Researcher: The target is a YqgF/RNase H-like domain-containing protein from Cyanophyceae, with this sequence: MTDSLHSARLKSERVLIGFDPGRDKCGIAVVQVFTQTELKVLHREVVPSAAALSRLQTLRQQFQAEQVILGNQTTAQAWKSQLESILPPQQIVLVDERHSSQEARQRYWDFHPPQGWERLLPKGMRVPAKAYDDLVALILVERYCRGRDTAEPT

The starting design is a 68-residue minibinder: SKKEEVKKEFEEEFKKFFEELKKEDPNAKPVFMMFMRERDKDGNPYYVFNGIVEKKGYYYIFVAEKPV

Structure prediction before any mutation:
Amino acid sequence: MTDSLHSARLKSERVLIGFDPGRDKCGIAVVQVFTQTELKVLHREVVPSAAALSRLQTLRQQFQAEQVILGNQTTAQAWKSQLESILPPQQIVLVDERHSSQEARQRYWDFHPPQGWERLLPKGMRVPAKAYDDLVALILVERYCRGRDTAEPT
Amino acid sequence: SKKEEVKKEFEEEFKKFFEELKKEDPNAKPVFMMFMRERDKDGNPYYVFNGIVEKKGYYYIFVAEKPV
Repeated sequence: MTDSLHSARLKSERVLIGFDPGRDKCGIAVVQVFTQTELKVLHREVVPSAAALSRLQTLRQQFQAEQVILGNQTTAQAWKSQLESILPPQQIVLVDERHSSQEARQRYWDFHPPQGWERLLPKGMRVPAKAYDDLVALILVERYCRGRDTAEPT
Repeated sequence: SKKEEVKKEFEEEFKKFFEELKKEDPNAKPVFMMFMRERDKDGNPYYVFNGIVEKKGYYYIFVAEKPV
């Protein structure tokens, strides 16, 4: 293992916040990004929509997050405007999540781990009765890290 | 099939990712794995894989993709 490989991984370690806004509840995921393919979830929660902006500010400061990755849903412009009142615009990134909630729900039902791994999935990973907005928020960060729907060319 | 080949390739990569985490903590365990086909904004299909390992109360995520 060489020092240059360790240095490269440290330089690409960013903290991002995924934000999946909703009418009643919002999903938040705080994610450390080591590489385009390797992430660590530092924190995730589902909050009432009325508390979301205050909570985002607290988490951004606590984890020193670089950017907030916002889903480009029908309510995204209203949420973006509210975020811009408390964050510099360059720290807000929109990501296309056209198959957002339904795709995340479908992912848990339509795909399973390989046969030797299926028993390791808890029943709750099959979309529990409670909200999964924090998992959607995580997916937004993953999409951003893969370069999907970003302004920059590959 | 090509789909099955890509899935096996990603599963092998995820296994290596998991084994590295297990060296740091033998109690690390995989908790989620998913493989699916998606379309980008231009309609081009691609395969995507997502695997999650839990280690010491944190989730570590491996994500990979390849054009169809």

How does it sit on the target?

Modeller: All the structures and binding effects here are computed, not measured. The binder's third strand pairs with a target strand: binder Tyr59, Ile61 and Val63 make backbone hydrogen bonds to target Val41, Leu39 and Thr37. The binder's sheet also meets a target helix bearing Leu138, Glu142 and Arg146, and the loop after it, while Phe17 on the binder's helix rests against target Glu38.

Researcher: Binder Asn50, on the second strand, hydrogen-bonds to target Glu142. Tell me what Asn50 to His does to predicted affinity.

Modeller: Lowers it sharply, and the mutant cannot be placed reliably on the target. The bulkier ring may not fit where the small amide made its bond. The starting design remains the current lead.

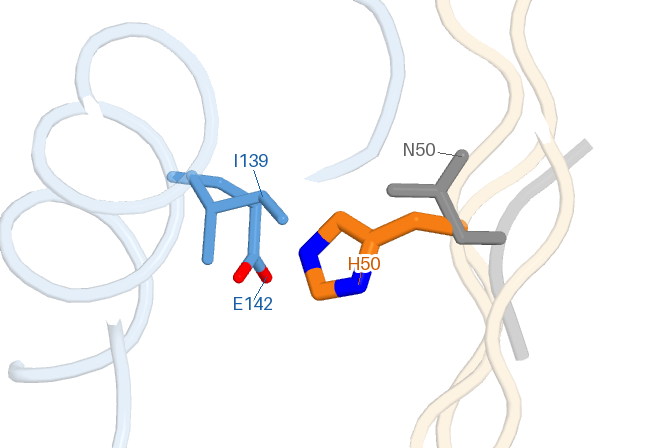
Binder Asn50 to His near target Ile139 and Glu142, with the old side chain gray, the new one orange and target residues blue. Throughout, dashed lines are the polar contacts of just the one model drawn; some don't hold up in repeat predictions, and the text doesn't count them.

Researcher: Glu11, on the binder's helix, has no steady contact with the target. What's the predicted effect of Glu11 to Ile on binding?

Modeller: Negative, so Glu11 stays. The binding pose becomes uncertain, and the contacts don't explain why.

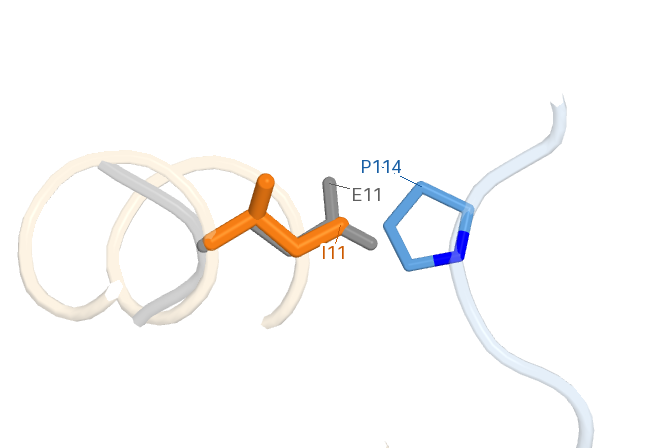
Binder Glu11 to Ile, overlaid on the earlier design's pose, with target Pro114.

Researcher: Binder Tyr60, on the third strand, lies against target Lys40 and hydrogen-bonds to it. What is the expected affinity change for Tyr60 to His?

Modeller: A decrease, with no dependable pose. Histidine is shorter and probably covers the lysine's long side chain less well. Tyr60 is kept.

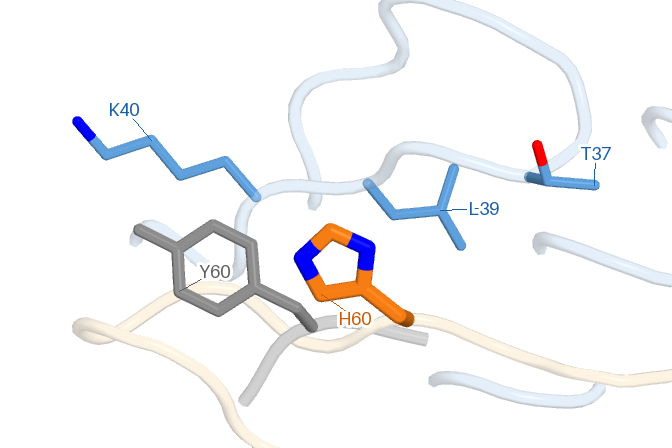
Binder Tyr60 to His with target Thr37, Leu39 and Lys40.

Researcher: Further along that strand, binder Glu65 leans on target Arg146 and forms salt bridges with it and target Arg148. What does Glu65 to Ser do to modelled affinity?

Modeller: Raises it greatly, and this mutant becomes the current lead. Serine only grazes target Arg146, but binder Asn50 gains a hydrogen bond to that arginine, and binder Val63 settles against target Thr37. Removing the glutamate may free the arginine to take other partners. A salt bridge in a structure doesn't guarantee a net benefit.

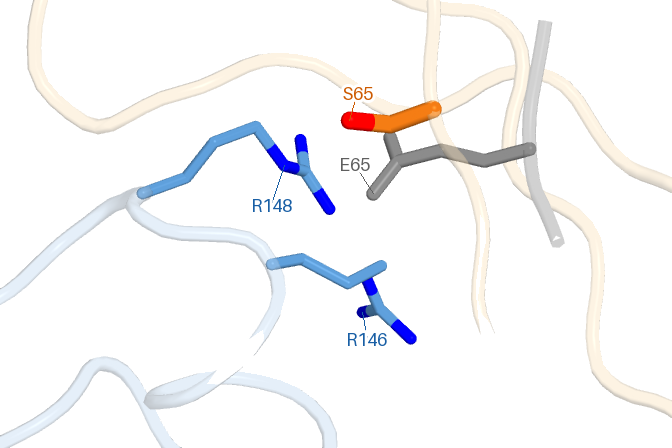
Binder Glu65 to Ser with target Arg146 and Arg148.

Researcher: Binder Ile61 pairs with the backbone of target Leu39 and nestles among target Leu39, Val41, Leu138 and Glu142. What's the computed effect of Ile61 to Leu on binding?

Modeller: Strongly negative, and no reliable pose emerges. Isoleucine branches next to the backbone, which favors a strand and may fit this largely hydrophobic patch better. Ile61 stays.

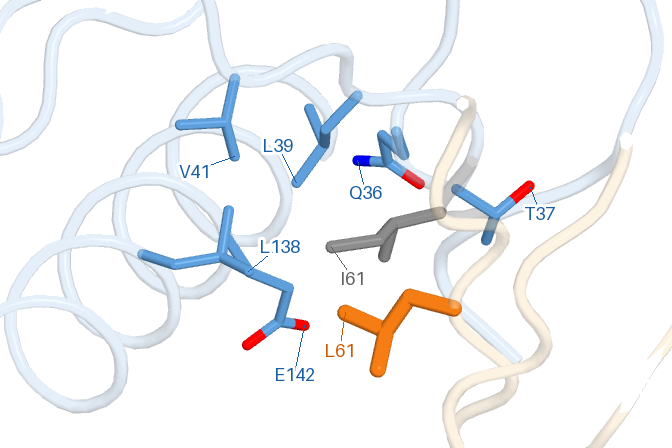
Binder Ile61 to Leu among target Leu39, Val41, Leu138 and Glu142.

Researcher: Glu20, on the binder's helix, makes no lasting target contact. What affinity change is expected for Glu20 to Arg?

Modeller: An increase. Arg20 forms a salt bridge with target Glu38, so the likely gain comes from offering that acid a long, positive partner. The mutation is carried forward.

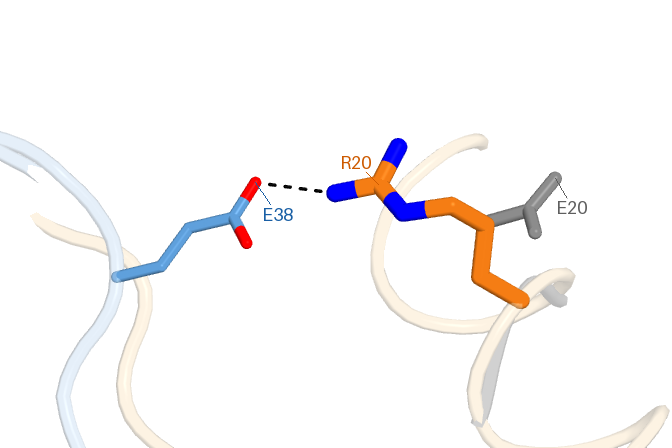
Binder Glu20 to Arg with target Glu38.

Researcher: Binder Ile52, on the second strand, brushes target Arg107, Phe111 and Glu142. Tell me what Ile52 to Glu does to predicted affinity.

Modeller: Lowers it a great deal and leaves the pose unresolved. A carboxylate is probably costly to bury beside an aromatic ring and another acid. The current lead keeps Ile52.

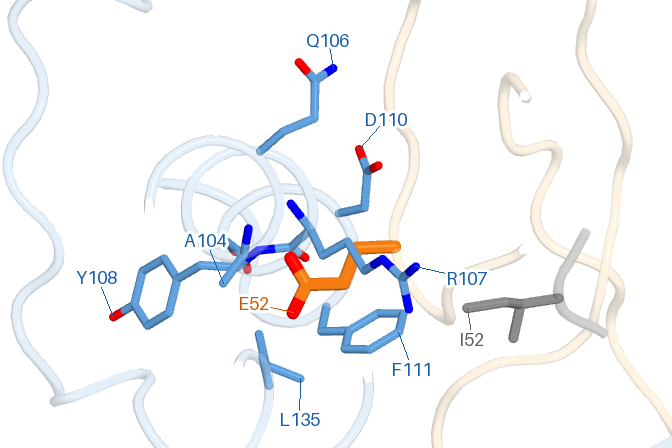
Binder Ile52 to Glu, overlaid on the earlier design's pose, with target residues including Arg107, Asp110 and Phe111.

Researcher: In the current lead, binder Tyr60 rests on target Lys40 without the hydrogen bond. What's the modelled effect of Tyr60 to His in this background?

Modeller: Negative again, so tyrosine stays. Histidine still lies against target Lys40, which suggests that tyrosine's larger ring matters apart from any hydrogen bond.

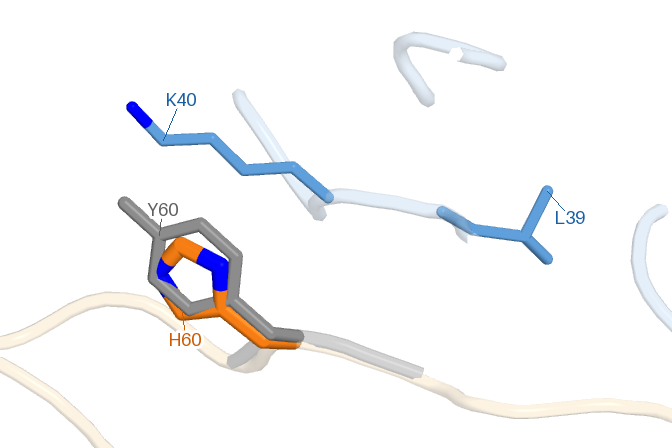
Binder Tyr60 to His with target Leu39 and Lys40.

Researcher: Binder Ile61 still sits among target Leu39, Val41, Leu138 and Glu142. What is the expected affinity change for Ile61 to Leu, now that the binder has Arg20?

Modeller: A decrease. Leucine keeps those neighbors and the backbone bond, but binder Asn50 loses its hydrogen bond to target Glu142. Shape seems to matter here as well as hydrophobicity, and Ile61 is retained.

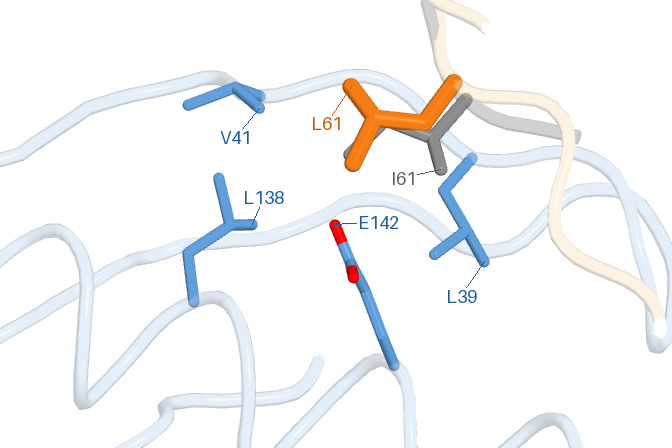
Binder Ile61 to Leu with target Leu39, Val41, Leu138 and Glu142.

Researcher: Binder Phe17 contacts target Glu38. On the third strand, binder Tyr58 and Tyr60 both meet target Lys40, and binder Ala64 just reaches target Arg146. What do Phe17 to Ala, Tyr58 to Gln, Tyr60 to His and Ala64 to Leu together do to computed affinity?

Modeller: Lower it steeply, with no trustworthy pose, and none is kept. Giving up so much aromatic surface is a plausible cause. His60 was unfavorable alone, but the other mutations' shares can't be separated.

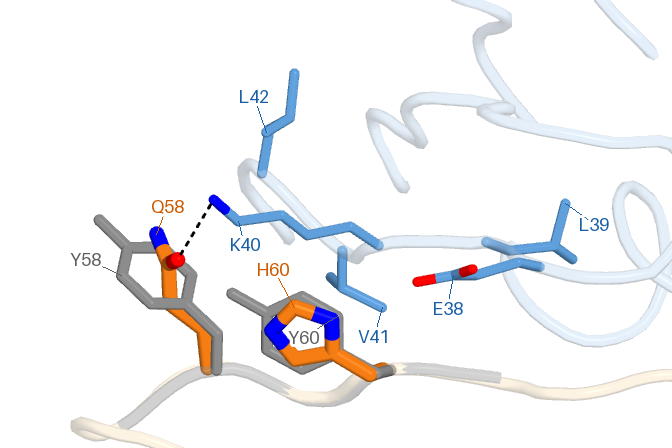
Binder Tyr58 to Gln and Tyr60 to His along target Glu38 through Leu42.

Researcher: Binder Phe32, on the first strand, presses against target Arg107 and Asp110. What's the predicted effect of Phe32 to Gly on binding?

Modeller: Positive, and Gly32 joins the current lead. It hardly reaches target Asp110, but binder Ile52 now lies against that residue, binder Asn50 against target Arg107, and binder Tyr46 against target Arg148. The large ring may have been holding the sheet away from the target.

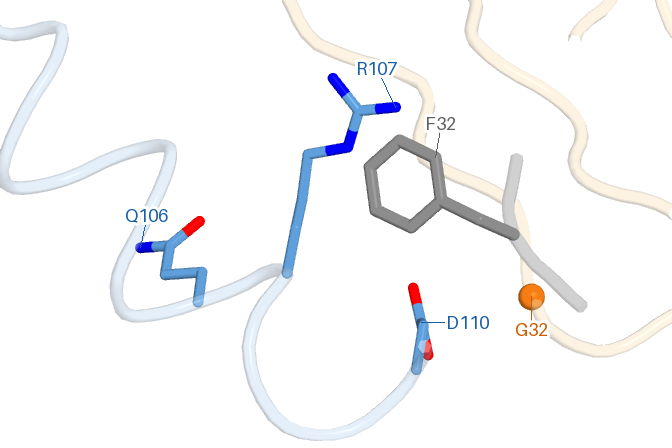
Binder Phe32 to Gly with target Gln106, Arg107 and Asp110.

Researcher: Binder Val63 pairs with the backbone of target Thr37 and contacts target Leu39 and Glu142. What affinity change is expected for Val63 to Ile?

Modeller: None to speak of. Isoleucine keeps those interactions and also fits against target Gln36, Thr37, Cys145 and Arg146, while the backbone of binder Phe49 gains a hydrogen bond to that arginine. Either branched side chain seems adequate, and Val63 stays.

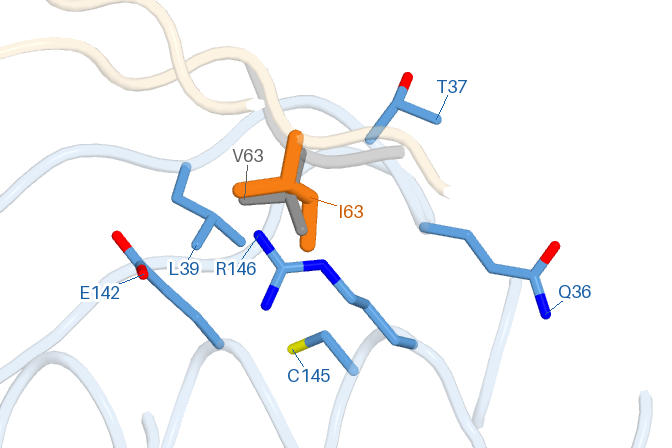
Binder Val63 to Ile with target Gln36, Thr37, Leu39, Glu142, Cys145 and Arg146.

Researcher: Binder Ser65 has only glancing contact with target Arg146 and Arg148. Tell me what Ser65 to Gln does to modelled affinity.

Modeller: Leaves it about the same, so serine stays. Glutamine lies along target Arg146 and hydrogen-bonds to its side chain and backbone. Since glutamine is about the size of glutamate, the original residue's drawback was probably its charge.

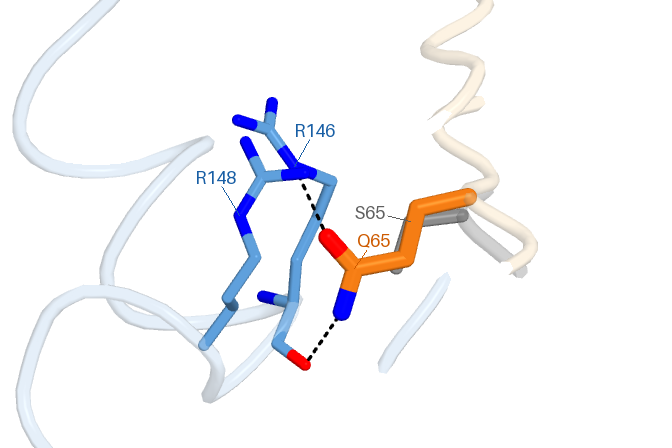
Binder Ser65 to Gln with target Arg146 and Arg148.

Researcher: Binder Val48, on the second strand, sits against target Arg146. What's the computed effect of Val48 to Tyr?

Modeller: Neutral. Tyrosine keeps that contact and hydrogen-bonds to target Glu103 and Glu142. Binder Glu38 is no longer close to the like charge of target Glu103, but binder Tyr60 loses a hydrogen bond it had regained with target Lys40. Gains and costs may cancel, and Val48 remains.

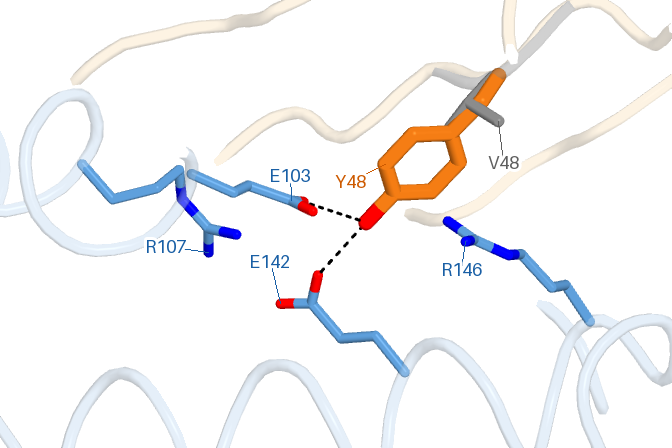
Binder Val48 to Tyr with target Glu103, Arg107, Glu142 and Arg146.

Researcher: Binder Met33, on the first strand, has no steady target contact. Binder Val48 meets target Arg146, binder Ile52 meets target Asp110 and Phe111, and binder Val63 meets target Thr37, Leu39 and Glu142. What is the expected affinity change for Met33 to Ala, Val48 to Ala, Ile52 to Thr and Val63 to Ile combined?

Modeller: An increase, and all four enter the current lead. Ala33 skims target Asp110, Ala48 still meets target Arg146, Thr52 keeps target Phe111, and Ile63 makes the same wider contacts as before. Binder Met34, Met36 and Asp40 now rest against target Gln106, Glu103 and Arg148, respectively. Smaller side chains may let the sheet settle closer, but no single mutation can take the credit, and Ile63 alone was neutral.

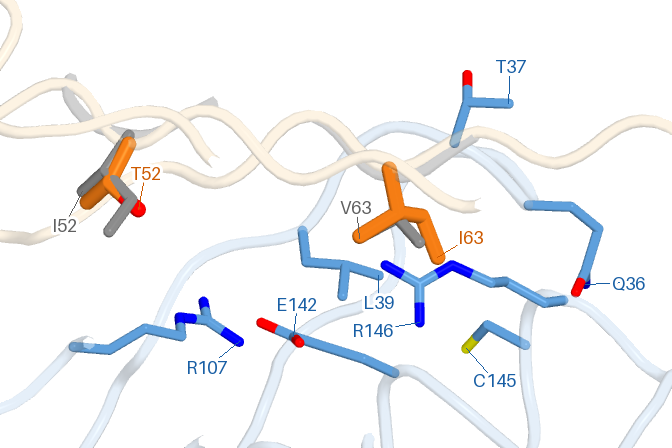
Binder Val63 to Ile and Ile52 to Thr with target residues including Thr37, Leu39, Arg107, Glu142 and Arg146.

Researcher: Binder Tyr46, on the second strand, lies against target Arg148 and hydrogen-bonds to target Asp149. What does Tyr46 to His do to predicted affinity?

Modeller: Leaves it essentially unchanged. Histidine rests on target Arg148 and hydrogen-bonds to it, and binder Glu38 gains a salt bridge with target Arg146. However, binder Met36 and Asp40 lose their new contacts, and binder Ala64 loses a backbone hydrogen bond to target Arg146. It looks like an even trade, and Tyr46 stays.

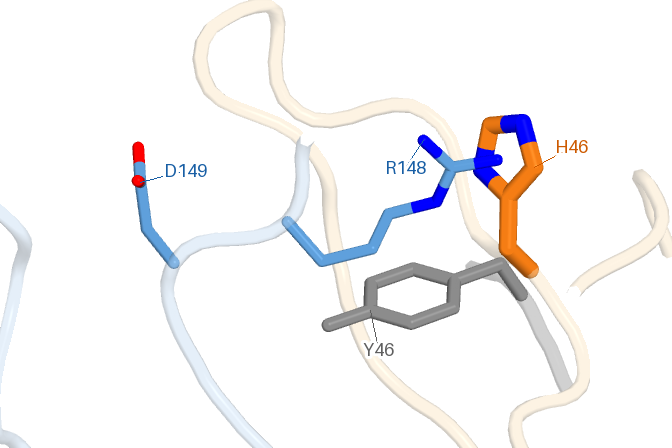
Binder Tyr46 to His with target Arg148 and Asp149.

Researcher: Which design comes out best overall?

Modeller: The one carrying Glu20 to Arg, Phe32 to Gly, Met33 to Ala, Val48 to Ala, Ile52 to Thr, Val63 to Ile and Glu65 to Ser. It is predicted to bind far better than the start, with a confidently modelled interface. Its sequence is: SKKEEVKKEFEEEFKKFFERLKKEDPNAKPVGAMFMRERDKDGNPYYAFNGTVEKKGYYYIFIASKPV

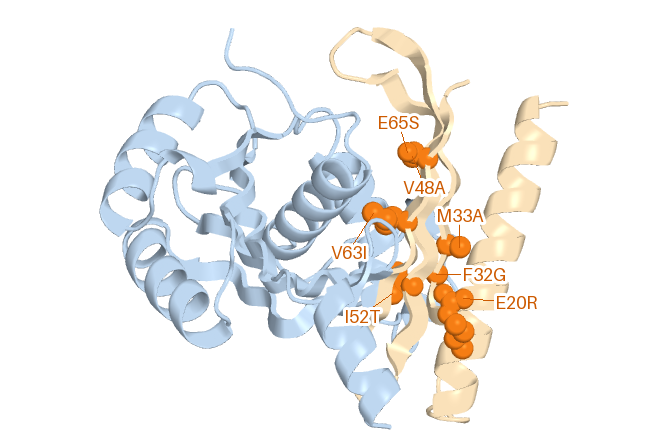
The whole final complex, with the target pale blue, the binder pale orange and side chains that differ from the start as orange spheres.

Researcher: What does this target want from a binder?

Modeller: The predictions favor a strand that pairs with target Val41, Leu39 and Thr37 through binder positions 59, 61 and 63. They prefer isoleucine at 61, accept valine or isoleucine at 63, and favor tyrosine at 60 against target Lys40. Around that strand, they favor arginine at binder position 20 facing target Glu38, a compact asparagine at 50 among the target's charged helix residues, and an uncharged serine or glutamine at 65 beside target Arg146.

Where the sheet meets the target's helices, less bulk appears to help: glycine at binder position 32 and, as part of a combined change, small residues at 33, 48 and 52. The predictions disfavor leucine at 61, histidine at 50 or 60, glutamate at 52 or 65, and isoleucine at 11. Extra hydrogen bonds from binder positions 48 or 65 bring no predicted gain on their own.